# Editing a nanobody against a Mesotoga Nudix hydrolase domain protein

The target is a Nudix hydrolase domain-containing protein from Mesotoga: MKVEFYERCQIEDKKLMYAVVVSNYRGSWLFVRHKARTTWEIPGGRREYDEPIIETAHRELFEETGALKYVLTEVCDYSVTGDSPDYGRVYFAEIAELGQLPSFEIAARTLSTNLPDQMTYPDIQSQIFEKVLAIRERGHLF

The starting binder is a nanobody, numbered sequentially along its chain: QVQLVESGGGLVQAEGSLRLSCLVSGDPFYAFLMGWYRQAPGKQREFVARIFINGDTDYADSVRGRFTISKDNSKKTLYLQMGSLQPEDTAVYYCRLSGKKTYWGQGTQVTVSS

Co-folded model of the target and the binder:
Amino acid sequence: MKVEFYERCQIEDKKLMYAVVVSNYRGSWLFVRHKARTTWEIPGGRREYDEPIIETAHRELFEETGALKYVLTEVCDYSVTGDSPDYGRVYFAEIAELGQLPSFEIAARTLSTNLPDQMTYPDIQSQIFEKVLAIRERGHLF
Amino acid sequence: QVQLVESGGGLVQAEGSLRLSCLVSGDPFYAFLMGWYRQAPGKQREFVARIFINGDTDYADSVRGRFTISKDNSKKTLYLQMGSLQPEDTAVYYCRLSGKKTYWGQGTQVTVSS
């Protein structure tokens, strides 16, 4: 599978199916584990209803991490190639306050200095994480 | 069960101001993305303003700079402060909460006379 990246907000909102929220809490990266899985993933999820993708990002960040105070920044867009490419928007969350983990789809959250060893979608999510780190190192957006 | 009660609508002259309130009863107020929508006669319901869980706000271009959305977690109340009102702002205004489920209020009428 090929992951392609696009400049921040280049893809039309209506085409975006996923929001991915690369999250930092007090210098550590935040990952989540779904109840049905043994692997870790970047917080995020699928757009629902007629919501704009920014609503998906805020909703999924709360539902999966319990974050209450944070700054959310749009980083880039991505696609995964195929017959019908899926588009997503990558956000960065600088989290100041984590609340209680909500009782939804997530079994656990973890803080890590780097990517966890066991990722659910290791090829796709490692590329997204590395892209966010590279953009952050430039220091212009977040 | 979540319930929404809007208030603060009414008749106001052009250039006037109104403050709408949406009292939320039920489970945790802080966990909702909240917003205001409006529907004028014969038109589709349209977005007006939203406030995210982290307090960030977003506005329709037609109201940006004139309307302010805010919330008070202790009072479980969402607000819309509407200033510089024009006849085109005449509509039924709806409170919307989005989270695990989406909830709508029954609406409050705002009428702006010329």

Every structure and binding outcome here is a computed prediction, and none has been measured.

Step 1. Q: Is Gly99Glu, in the binder's CDR3, likely to strengthen binding? A: No, it probably weakens it a great deal. Gly99 only grazes the target's Arg59 and Glu63, and with glutamate in its place the binder has no reliable predicted position on the target. Glycine takes up little room and allows backbone turns that other residues resist. Glutamate may spoil the loop's shape or bring unwelcome negative charge near the target's Glu63. The starting design stays.

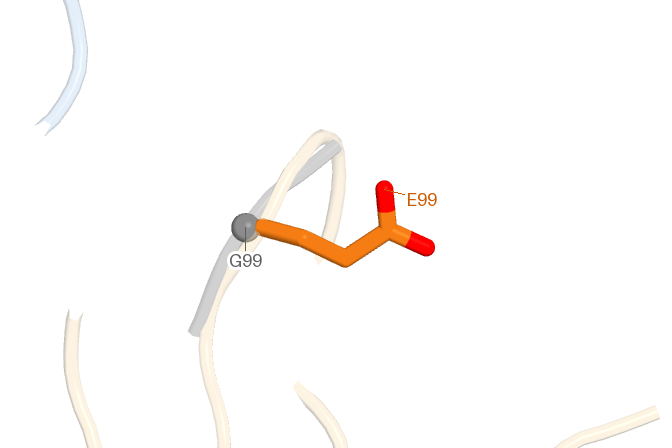
Gly99Glu laid onto the earlier design's pose, with the old side chain gray and the new one orange; target residues are blue in these close-ups, though none is near enough to be drawn here. Only one of the repeated predictions is pictured each time, with dashes for its possible hydrogen bonds; the text counts only contacts that most of the models share.

Step 2. Q: Should I expect Leu33Ala in CDR1, together with Arg50Ala in CDR2, to boost binding? A: No, expect a decline. The binder's Leu33 rests against Glu55 on a target helix, while its Arg50 forms a salt bridge to that glutamate and touches the target's Pro52. Ala33 still reaches Glu55, but Ala50 makes no lasting contact. The binder shifts, gaining contacts through its Phe32 and Phe47 but losing its touch on the target's Phe62 and Phe104. The missing salt bridge is a plausible cause, although the two edits cannot be separated. Neither is kept.

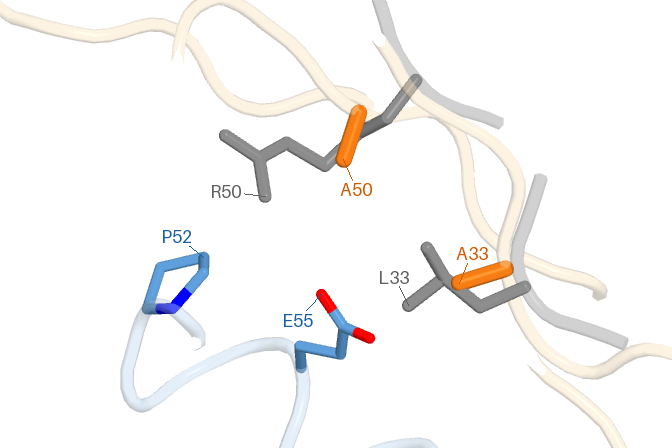
Leu33Ala and Arg50Ala, with the target's Pro52 and Glu55.

Step 3. Q: Is binding predicted to survive Ile53Arg, in CDR2, intact? A: No, it weakens in the prediction. The binder's Ile53 lies against the target's Phe62, a nonpolar side chain on an aromatic ring. With arginine there, the complex no longer settles into a trustworthy arrangement. A long, charged side chain is costly to shield from water, and it probably suits this greasy spot less well than compact isoleucine. Ile53 stays.

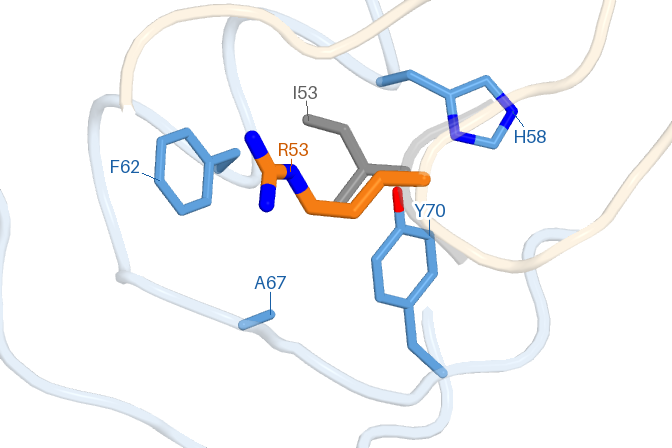
Ile53Arg, with the target's His58, Phe62, Ala67 and Tyr70.

Step 4. Q: After Ser98Lys, in CDR3, is the binder predicted to attach to the target better than before? A: Yes, it is predicted to attach much better. The binder's Ser98 has no consistent partner, whereas Lys98 forms salt bridges to the target's Glu51 and Glu55. Its length and positive charge seem to suit this acidic patch, even with the target's positive Arg59 close by. The binder also shifts: its Tyr30, Phe32 and Ile53 pick up the target's Phe104, Arg59 and Tyr70 respectively, while its Ala31 leaves Phe62 and its Lys100 leaves Phe104. This variant becomes the best design so far.

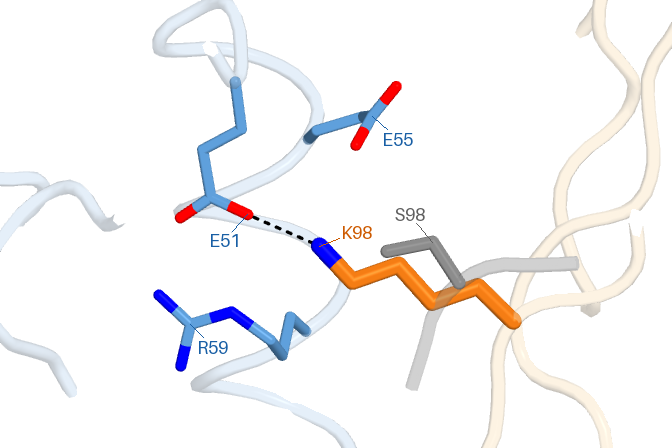
Ser98Lys, with the target's Glu51, Glu55 and Arg59.

Step 5. Q: Judge the Lys98Pro variant: does predicted binding to the target drop? A: Yes, it drops. Lys98 pairs with the target's Glu51 and Glu55, while Pro98 finds no regular partner. The binder moves, and its Tyr30 and Phe32 give up their contacts with the target's Phe104 and Arg59. Proline may also constrain CDR3, but the simplest reading is that, like serine, it lacks the reach and charge to engage the glutamates. Lys98 is retained.

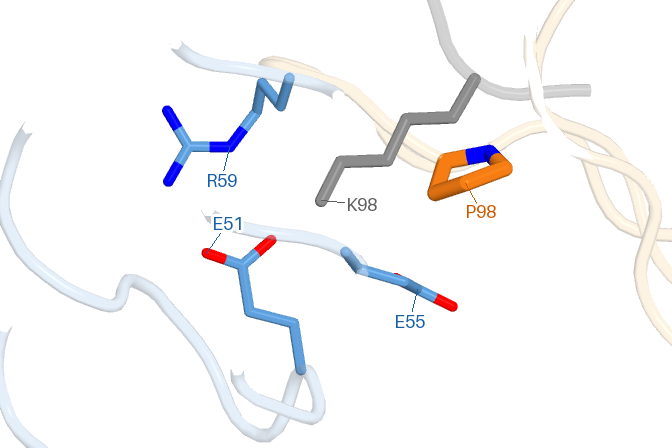
Lys98Pro, with the target's Glu51, Glu55 and Arg59.

Step 6. Q: Are Ala31Ile and Leu33Ile, both in CDR1, likely to strengthen binding? A: Yes, likely. The binder's Ala31 has no firm contact at this point, but Ile31 reaches the target's Phe62. Leu33 touches only Glu55, while Ile33 also meets His58 and Arg59 on the same target helix. Added nonpolar bulk at one position and earlier branching at the other may fit the helix more closely, though neither edit can claim the gain alone. The binder's Tyr30 trades the target's Phe62 and Phe104 for Leu68. Its Lys98 takes over from Phe32 against the target's Arg59, and its Lys100 meets the target's Glu63. Both edits join the best design so far.

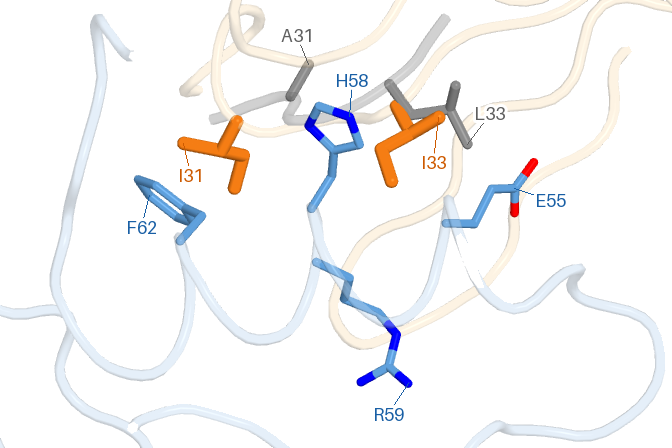
Ala31Ile and Leu33Ile, with the target's Glu55, His58, Arg59 and Phe62.

Step 7. Q: Should I expect Ile33Leu in CDR1, together with Gly99Ala in CDR3, to boost binding? A: No, expect a steep decline. Back as leucine, the binder's position 33 keeps the target's Glu55 but loses His58 and Arg59. Ala99 lacks even the glancing contact that glycine has with the target's Arg59 and Glu63. The binder's Ile31, Lys98 and Lys100 also lose contacts along the helix, and new ones from its Tyr30, Phe32 and Ile53 apparently do not compensate. Either edit could be responsible, and the result fits the hint from step 1 that position 99 has little tolerance for a side chain. Both are discarded.

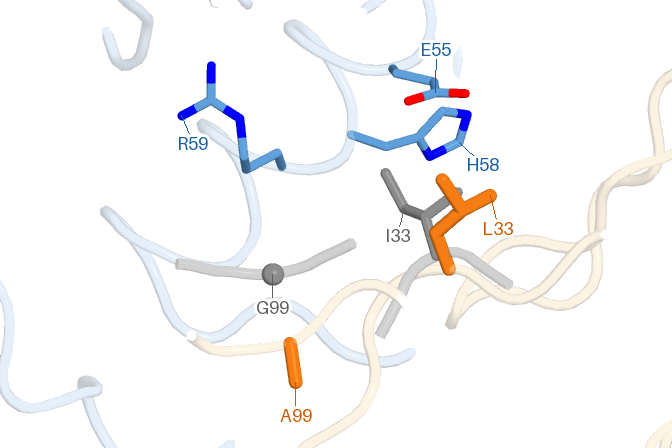
Ile33Leu and Gly99Ala, with the target's Glu55, His58 and Arg59.

Step 8. Q: Does modelled binding survive Asn54Ser, in CDR2, intact? A: No, the modelled binding weakens sharply. The binder's Asn54 sits against Tyr70, on a target strand, and hydrogen bonds to its backbone. Ser54 still touches Tyr70 but does not make that bond, probably because its hydroxyl cannot reach as far as asparagine's amide. The binder's Tyr30, Ile33 and Lys98 also lose contact with the target's Leu68, His58 and Arg59 respectively. This suggests that the hydrogen bond helps to seat the whole binder. Asn54 stays.

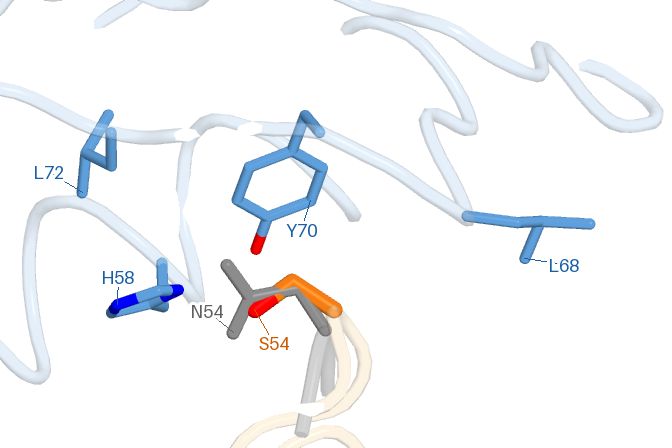
Asn54Ser, with the target's His58, Leu68, Tyr70 and Leu72.

Step 9. Q: After Lys98Arg, in CDR3, is the binder expected to attach better than before? A: No, it is expected to attach less well. In the best design so far, Lys98 now pairs with the target's Glu48 and leans on Arg59. Arg98 does the same and adds a salt bridge to the target's Glu51, while the binder's Lys100 loses its contact with Glu63. The contacts do not clearly explain the decline. Arginine's broader charged tip may sit less comfortably beside the target's Arg59, and in any case an extra salt bridge does not guarantee a gain. Lysine is kept.

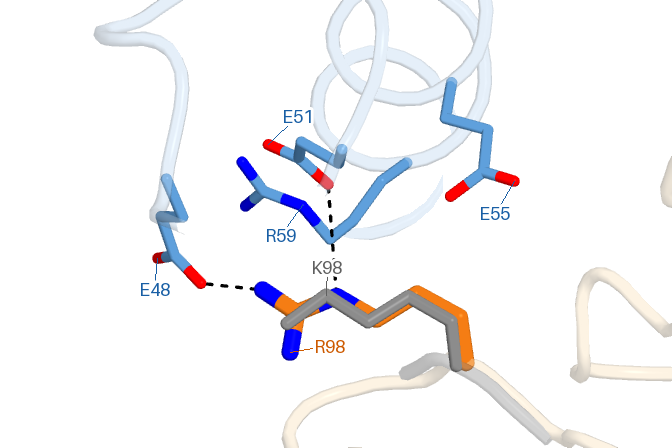
Lys98Arg, with the target's Glu48, Glu51, Glu55 and Arg59.

Step 10. Q: Judge the variant with Asn54Arg in CDR2 and Arg96Ser in CDR3: does computed binding drop? A: Yes, the computed drop is large. The edits replace the asparagine that bonds to the backbone of the target's Tyr70 and the arginine that forms a salt bridge to its Glu55. The resulting binder cannot be placed with confidence. Arginine may be too long for the space beside the strand, and serine has no charge to offer the glutamate. The design is left unchanged.

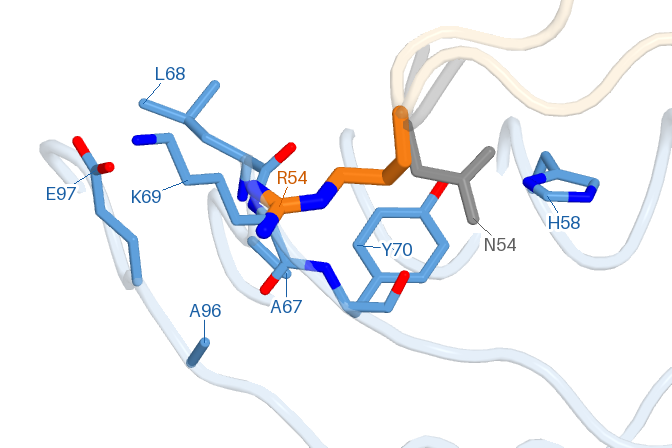
Asn54Arg laid onto the earlier design's pose, with target residues including His58, Leu68, Lys69 and Tyr70.

Step 11. Q: Is Asn54Val, together with Arg96His, likely to strengthen binding? A: No, it probably weakens it severely. Again no dependable binding arrangement emerges. Valine is close to asparagine in size, but its side chain cannot hydrogen bond to the backbone of the target's Tyr70. Histidine is shorter than arginine and mostly uncharged at neutral pH, so it is probably a poor partner for the target's Glu55. Neither edit is carried forward.

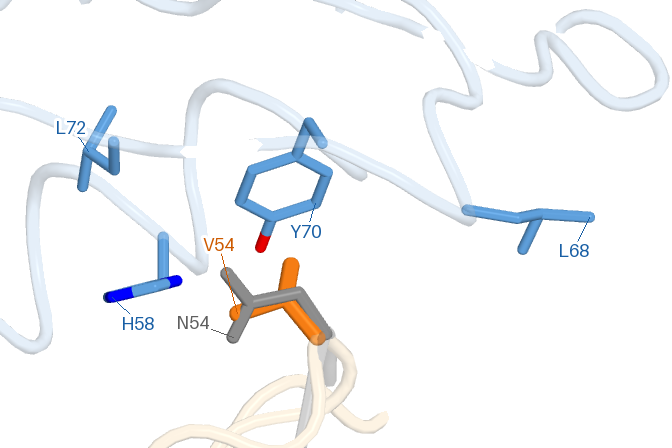
Asn54Val laid onto the earlier design's pose, with the target's His58, Leu68, Tyr70 and Leu72.

Step 12. Q: Should I expect Asn54Met, together with Arg96Leu, to boost binding? A: No, expect a major decline. Both new side chains are nonpolar, so they can replace neither the hydrogen bond to the target's Tyr70 nor the salt bridge to its Glu55, and the binder's placement is again uncertain. Since changing Asn54 alone is very costly in step 8, these paired edits do not reveal how much Arg96 itself matters. Both residues stay as they are.

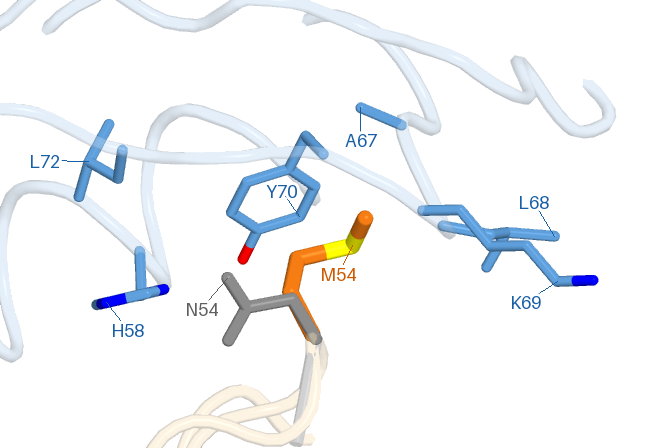
Asn54Met laid onto the earlier design's pose, with target residues including His58, Leu68, Tyr70 and Leu72.

Step 13. Q: Is binding predicted to survive Phe52Val and Asp56Thr, both in CDR2, intact? A: No, it is predicted to weaken greatly. The binder's Phe52 spreads across Ile54, Glu55 and His58 on the target helix, while its Asp56 merely brushes His58. The variant has no convincing modelled position. Valine cannot cover as much surface as an aromatic ring, which makes it the likelier culprit, although the loss of aspartate's charge may contribute. Both edits are set aside.

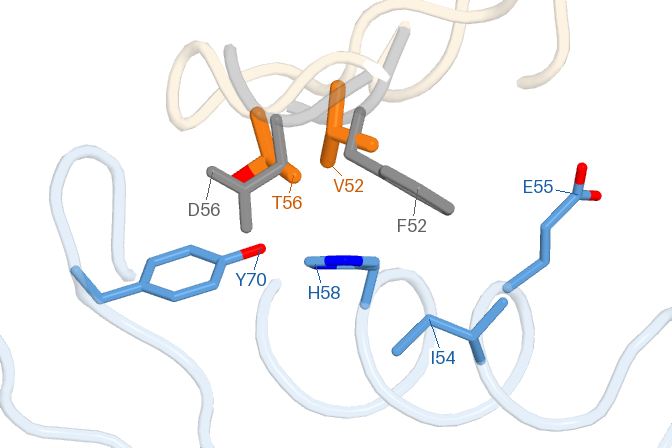
Phe52Val and Asp56Thr, with the target's Ile54, Glu55, His58 and Tyr70.

Step 14. Q: After Arg50Lys, in CDR2, does the modelled binder attach better than before? A: No, it attaches far less well in the model. Arg50 both lies against the target's Glu55 and forms a salt bridge with it. Lys50 keeps the bridge but loses the close fit. The binder shifts, pulling its Ile31 off the target's Phe62 and its Ile33 off His58 and Arg59, while its Tyr30, Phe32 and Ile53 make new contacts. Charge alone seems insufficient here, and arginine's flat, broad tip may hold the binder in register. That would also fit the decline with alanine in step 2. Arg50 stays.

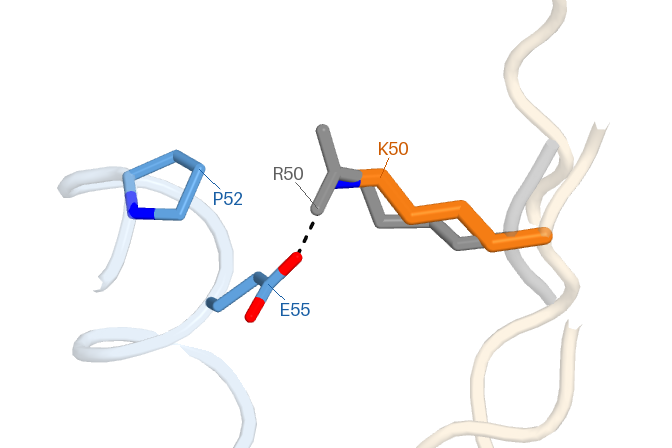
Arg50Lys, with the target's Pro52 and Glu55.

Step 15. Q: Judge the variant with Gly55Asp in CDR2 and Lys100Arg in CDR3: does predicted binding drop? A: No, it is predicted to climb. The binder's position 55 makes no sustained target contact as either glycine or aspartate. Its Lys100 touches the target's Glu63 and Phe104 and forms a salt bridge to Glu105. Arg100 keeps all of this and adds a salt bridge to Glu63, plausibly because its wide tip can serve both glutamates. That is the visible change, though an indirect effect of Asp55 cannot be excluded. Both edits are kept.

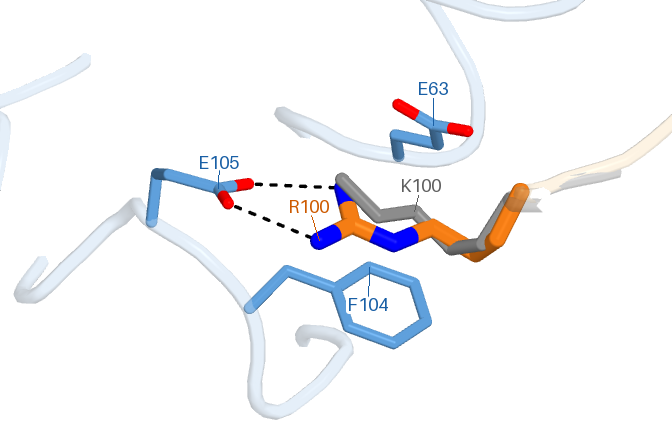
Lys100Arg, with the target's Glu63, Phe104 and Glu105.

The best design overall carries Ala31Ile, Leu33Ile, Gly55Asp, Ser98Lys and Lys100Arg. Its interface is modelled with confidence, and it is predicted to bind far better than the starting nanobody.

Its sequence is: QVQLVESGGGLVQAEGSLRLSCLVSGDPFYIFIMGWYRQAPGKQREFVARIFINDDTDYADSVRGRFTISKDNSKKTLYLQMGSLQPEDTAVYYCRLKGRKTYWGQGTQVTVSS

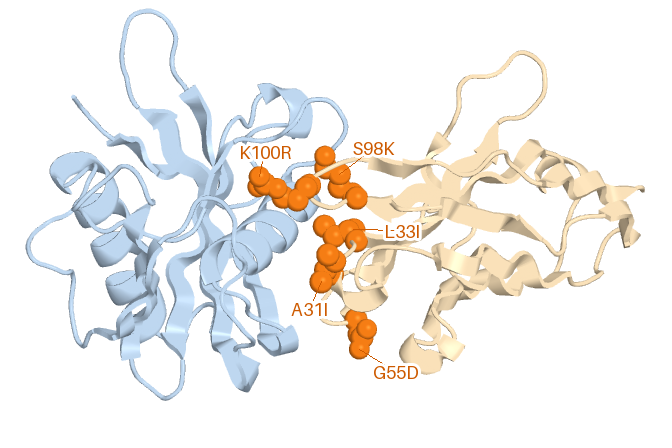
The whole final complex, with the target pale blue, the binder pale orange and the side chains that differ from the start as orange spheres.

So what does this target want from a binder? The predictions favor close-fitting nonpolar side chains along its helix. The binder's Phe52 and Ile33 cover the stretch from the target's Ile54 to Arg59, and its Ile31 and Ile53 meet Phe62. At the neighboring target strand, the binder's Tyr30 rests on Leu68, and position 54 favors asparagine, which bonds to the backbone of Tyr70.

The predictions also favor positive charges facing the target's acidic residues, with the right shape at each site. The binder's Arg50 and Arg96 pair with Glu55, its Lys98 ends up with Glu48 and Asp50, and its Arg100 joins Glu63 and Glu105. Its Arg96 and Thr102 also hydrogen bond to the target's Asp50.

In the binder, the predictions argue against arginine at position 53, against replacing Asn54 or Gly99, and probably against shrinking Phe52. They also warn against treating lysine and arginine as interchangeable: position 50 favors arginine, and position 98 favors lysine.